Interviewer: The target is a MutT/NUDIX family protein from Paracoccus.

Target sequence: MTQDQAAGAPETAPCHSASFHGAKLLLIHDGALLTALRDNFPHIPFPHHWDLPGGGREGGESPVACARRELFEEFGLDLAPARMTGRSYPAVGAPGQVSWFFRGEITAAEIAAIRFGEEGECWQMMPIADYLAHPKAVPHFKTRVRDALGL

Starting binder: MTISEVLKKILKEDPDPDDVESKEGYPKFKFTDDEGREGYLHLWNEDDSDDPDDVDGVYAQVSYKDDKGNVVYEIEKLTKEEAKKHLKYLKR

Modelled complex:
Amino acid sequence: MTQDQAAGAPETAPCHSASFHGAKLLLIHDGALLTALRDNFPHIPFPHHWDLPGGGREGGESPVACARRELFEEFGLDLAPARMTGRSYPAVGAPGQVSWFFRGEITAAEIAAIRFGEEGECWQMMPIADYLAHPKAVPHFKTRVRDALGL
Amino acid sequence: MTISEVLKKILKEDPDPDDVESKEGYPKFKFTDDEGREGYLHLWNEDDSDDPDDVDGVYAQVSYKDDKGNVVYEIEKLTKEEAKKHLKYLKR
């Protein structure tokens, strides 16, 4: 079951009891999606695949707080909650939990200000069509991108 | 080693689910292949079902470094029958 919540409102989700596992961001500019290339290590899932910003929940943080913390850590960007629209999905790999995906628009100035962190090999604004067709984009994130765009 | 061979090795070793590492929500198993190379298997369930016993969307990744130092990986969807053998690692 998916649930929608505006990112600028306090999280209230009385219709689901599952805790959330993590949060990802679908950040778009001019038809392109902010992506990062996962490190090429054999001990991680999806080595050297194109990933979305985000990561696992820490402490007692809300989904919005999780997404914002990960975005800042990975890209040096801070996106106001009012610019984010979230939806939860059953988590892959963590049955009984949900993952949150937040759609947002970013500006050319924000892209120019990116300070890429230590995790991952590189980043790019990847045209959405290229991401969806990419053989090394994480497969279940393609489904989330399609859903966010009404495809 | 094929994903099937690694899965059989894990079943034989029968690690305690409480001791199995989880990375990004994915159970992770270390193995050594026939040539002494260290590798990893990750499991996950891509099924959007709320039923924790549903195994229709279970996948495995096997990954290791080859003799040239390149990371090699394979990802395969498990049959329902094979996935059920590993169900204890896919529950939370």

Designer: Every structure here is computed, and every verdict on binding is a prediction from a modeled interface, not a measurement.

Interviewer: What happens with V71A in the binder?

Designer: Predicted affinity is far lower. V71, on strand 4, rests against the target's N40, F41, P42 and P47, whereas the alanine variant has no reliable placement. A lone methyl group is probably too small to fill that space.

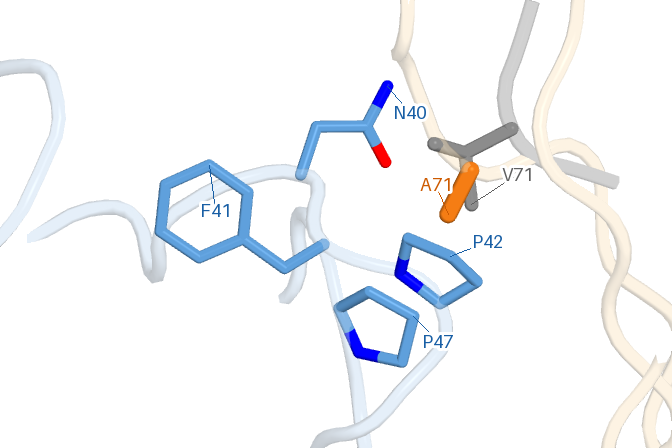
V71A beside target N40, F41, P42 and P47, with the old side chain gray, the new one orange and target residues blue. The close-ups each come from a single predicted structure, whose polar contacts are dashed; the discussion ignores those that don't recur across predictions.

Interviewer: And Y64F?

Designer: It ranks far worse. Either ring at this strand 3 position only grazes target P42, so the contacts don't explain the drop.

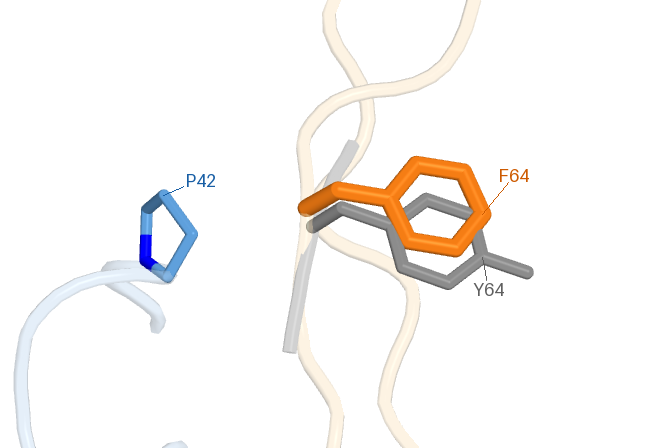
Y64F near target P42.

Interviewer: What about K65L+Y73S?

Designer: The calculation strongly disfavors the pair. K65 on strand 3 lies against target P42, and Y73 on strand 4 against target P47 and H49. Afterward, the binder's position is uncertain. Losing the broad tyrosine ring could be costly, but neither swap is tested alone.

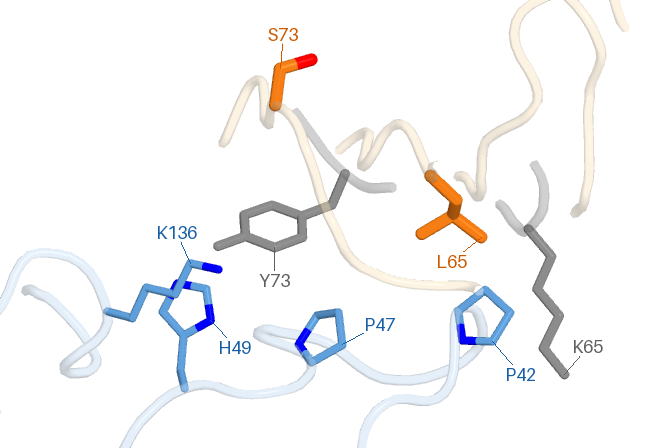
K65L+Y73S laid onto the earlier design's pose, with target P42, P47, H49 and K136.

Interviewer: How does G25L+D48I fare?

Designer: It comes out far behind in the prediction, with no convincing docked arrangement. Both are loop residues with marginal contacts: G25 near target H21, G93 and A94, and D48 near target R144. Leucine might crowd the loop, or the lost negative charge might matter.

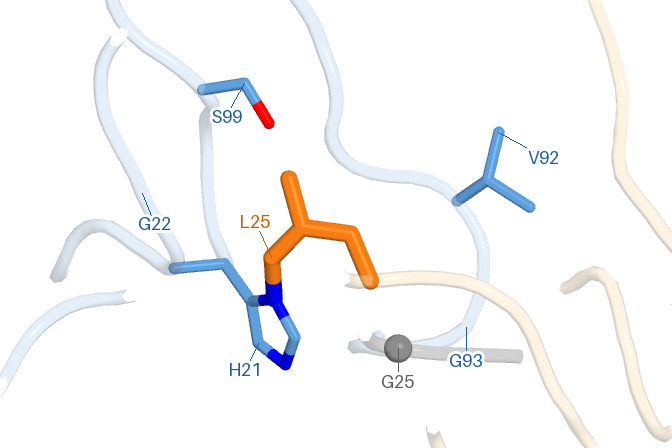
G25L with target H21, G22, V92, G93 and S99.

Interviewer: Next is K23E+D50Y.

Designer: This is a better predicted binder and becomes the incumbent. In the binder's loops, E23 keeps the lysine's contacts with target I44 and P45 and adds H43. Y50 reaches target P90, where aspartate had no lasting partner. Binder E46 also gains contact with target H140. An aromatic ring suits a proline surface, though the credit could belong to either swap.

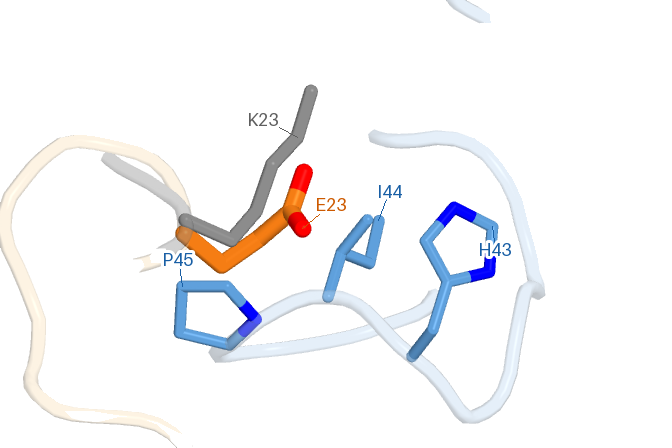
K23E beside target H43, I44 and P45.

Interviewer: With those carried forward, what does Y26E do?

Designer: Predicted affinity falls sharply. The incumbent's loop residue Y26 nestles against target P45, F46, V92 and G93 and hydrogen-bonds to H140. With glutamate, no dependable complex emerges. This largely nonpolar patch probably suits a ring much better than a charge.

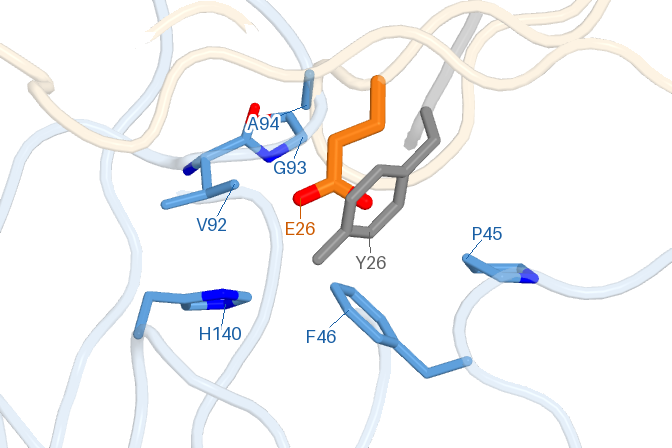
Y26E laid onto the earlier design's pose, with target P45, F46, V92, G93, A94 and H140.

Interviewer: And E46R?

Designer: It ranks worse. The loop glutamate sits against target V92 and H140, while arginine merely brushes V92. The longer, positive side chain seems less suited to the spot beside that histidine.

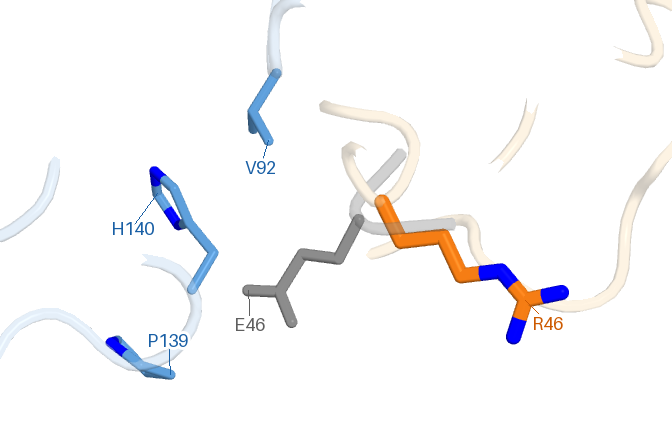
E46R with target V92, P139 and H140.

Interviewer: Where does N45Y land?

Designer: Behind the incumbent in the prediction. At this strand 2 position, both residues only skim target V92. Elsewhere, binder E24 loses a backbone hydrogen bond to target H21, and binder Y26 loses contact with target G93. The extra bulk may unsettle that loop while adding no useful contact.

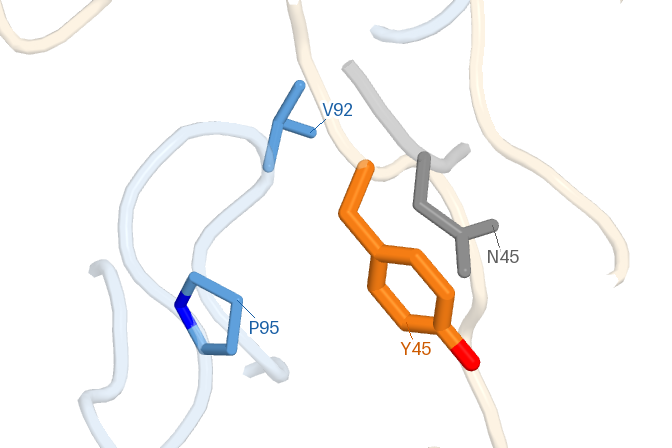
N45Y near target V92 and P95.

Interviewer: What comes of V71L+L90M?

Designer: A poorer predicted binder. L71 keeps target N40, P42 and P47 but loses F41. Loop position 90 stays at the fringe of target P95, and binder Y26 gains a backbone hydrogen bond with target G93. Taken with the alanine round, this suggests valine's size and shape fit position 71, although methionine may contribute to the decline.

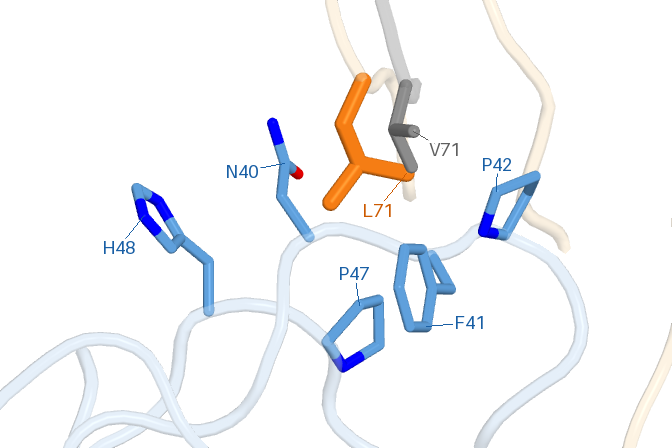
V71L with target N40, F41, P42, P47 and H48.

Interviewer: How about H42K+E46D?

Designer: It is heavily disfavored by the calculation, and its docking is unresolved. Binder H42, on strand 2, lies across target H43, I44 and P45 and hydrogen-bonds to the H43 backbone. Lysine replaces that flat ring with a flexible, charged chain, while aspartate shortens the side chain that meets target V92 and H140. Either could hurt.

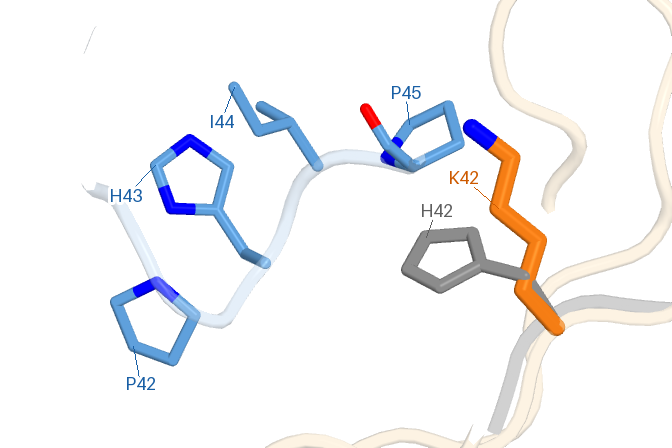
H42K laid onto the earlier design's pose, with target P42, H43, I44 and P45.

Interviewer: And H42G+S49R?

Designer: That ranks far worse, with no trustworthy binding geometry. Glycine removes the side chain covering target H43, I44 and P45. Arginine adds bulk and charge in a loop where serine hardly reaches target P90. The missing ring is a plausible cause, but this round doesn't isolate it.

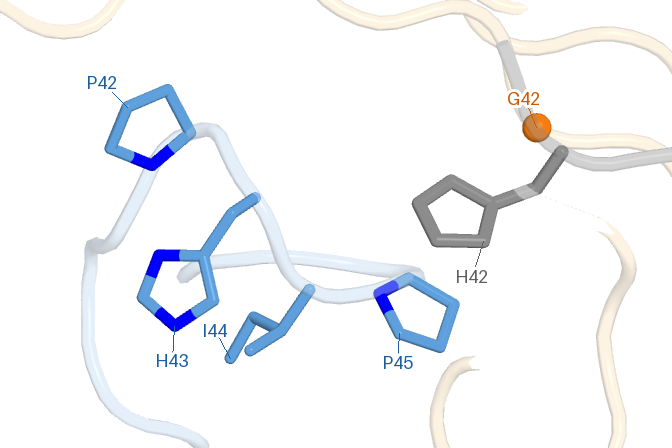
H42G with target P42, H43, I44 and P45.

Interviewer: What does H42F give?

Designer: Higher predicted affinity, so it joins the incumbent. Phenylalanine still covers target H43, I44 and P45, without the hydrogen bond. The gain comes even though binder E23 loses contact with target H43, and binder E46 with target V92. Across the variants at position 42, a flat ring appears to matter more than the polar bond, and a more hydrophobic one may suit isoleucine and proline better.

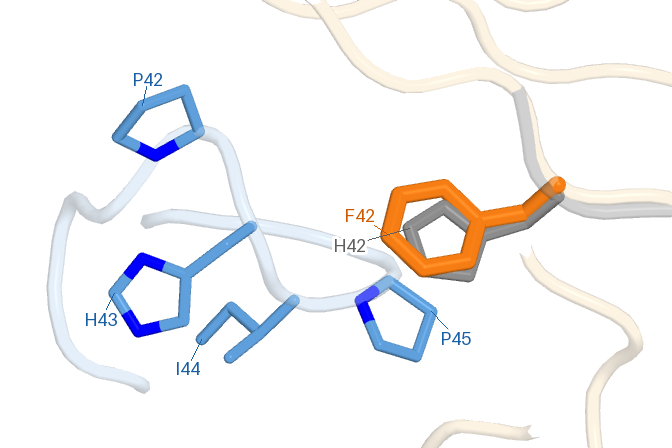
H42F with target P42, H43, I44 and P45.

Interviewer: From there, Y26N+Q61N?

Designer: The prediction puts it far behind. N26 gives up tyrosine's hydrogen bond to target H140 and only brushes target P45, F46 and V92. On strand 3, Q61 hydrogen-bonds to the backbone of target I44 and F46 and lies against P45, whereas the shorter N61 scarcely reaches F46. Binder V71 also loses target F41.

There are gains: binder K28 hydrogen-bonds to the target H43 backbone, binder W44 meets target P139, and binder D48 forms a salt bridge with target R144. These apparently cannot offset the losses at the two shortened side chains.

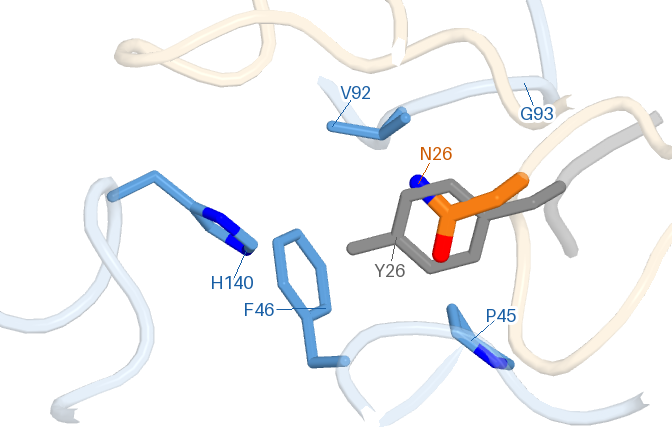
Y26N with target P45, F46, V92, G93 and H140.

Interviewer: What is the result of W44F+S63I?

Designer: A much poorer predicted binder, with no credible placement. W44 on strand 2 spans target F46 and V92, while S63 on strand 3 touches target P42 and hydrogen-bonds to its backbone. Phenylalanine offers less surface, and isoleucine is bulkier and lacks the hydroxyl. Their effects can't be separated here.

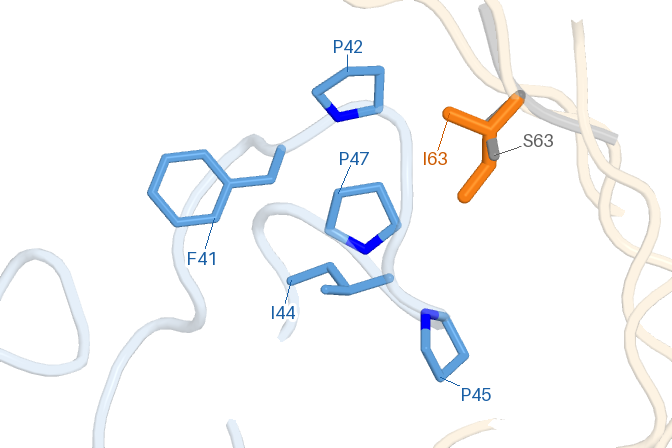
S63I with target F41, P42, I44, P45 and P47.

Interviewer: And L90F+R92H?

Designer: The calculation favors it, and both swaps stay. In the binder's terminal loop, F90 settles against target G93 and P95, where leucine only grazed P95. Position 92 stays peripheral to P95. Binder P27 gains contact with target G93 as Y26 loses it, and binder K28 meets target H43, hydrogen-bonding to its backbone. The ring may cover this glycine and proline surface better than leucine or methionine, though histidine could contribute too.

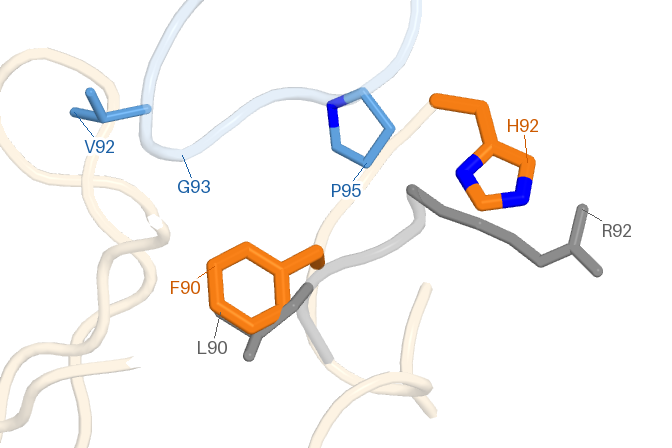
L90F+R92H with target V92, G93 and P95.

Interviewer: Which design is best overall?

Designer: That incumbent, carrying K23E+H42F+D50Y+L90F+R92H. It ranks far better than the start in the prediction, with a confidently modeled interface in which Y50 now rests against target P95.

Final binder: MTISEVLKKILKEDPDPDDVESEEGYPKFKFTDDEGREGYLFLWNEDDSYDPDDVDGVYAQVSYKDDKGNVVYEIEKLTKEEAKKHLKYFKH

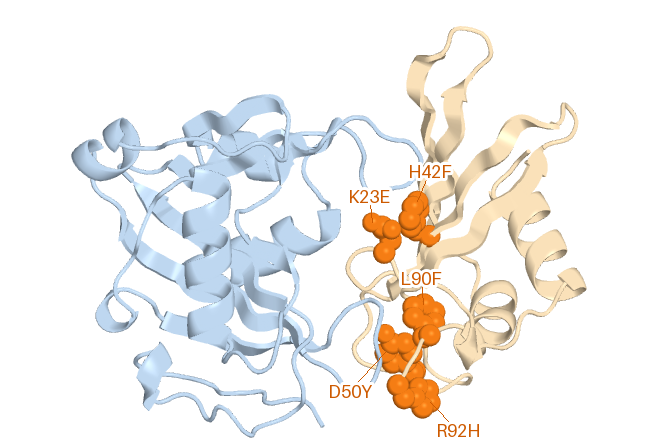
The final complex, with the target pale blue, the binder pale orange and side chains that differ from the start as orange spheres.

Interviewer: What does this target want from a binder?

Designer: The predictions favor close, largely aromatic coverage of the target's loops from N40 to P47 and from V92 to P95. Swaps made alone support binder Y26 against target P45, F46, V92 and H140, binder F42 over target H43 to P45, compact V71 beside target F41 and P42, and E46 next to target H140.

Paired swaps more tentatively support binder rings at 44, 50, 73 and 90, and Q61 and S63 with the length and polar groups to hydrogen-bond to the target's backbone. Binder E24 supplies a salt bridge to target R38, though no round tests it.

The predictions argue against shrinking these contacting side chains, replacing the rings at binder positions 26 or 42 with charged residues, reversing the charge at 46, or putting a bulky ring at 45. They also favor keeping Y64, a reminder that a residue with little target contact is not necessarily free to change.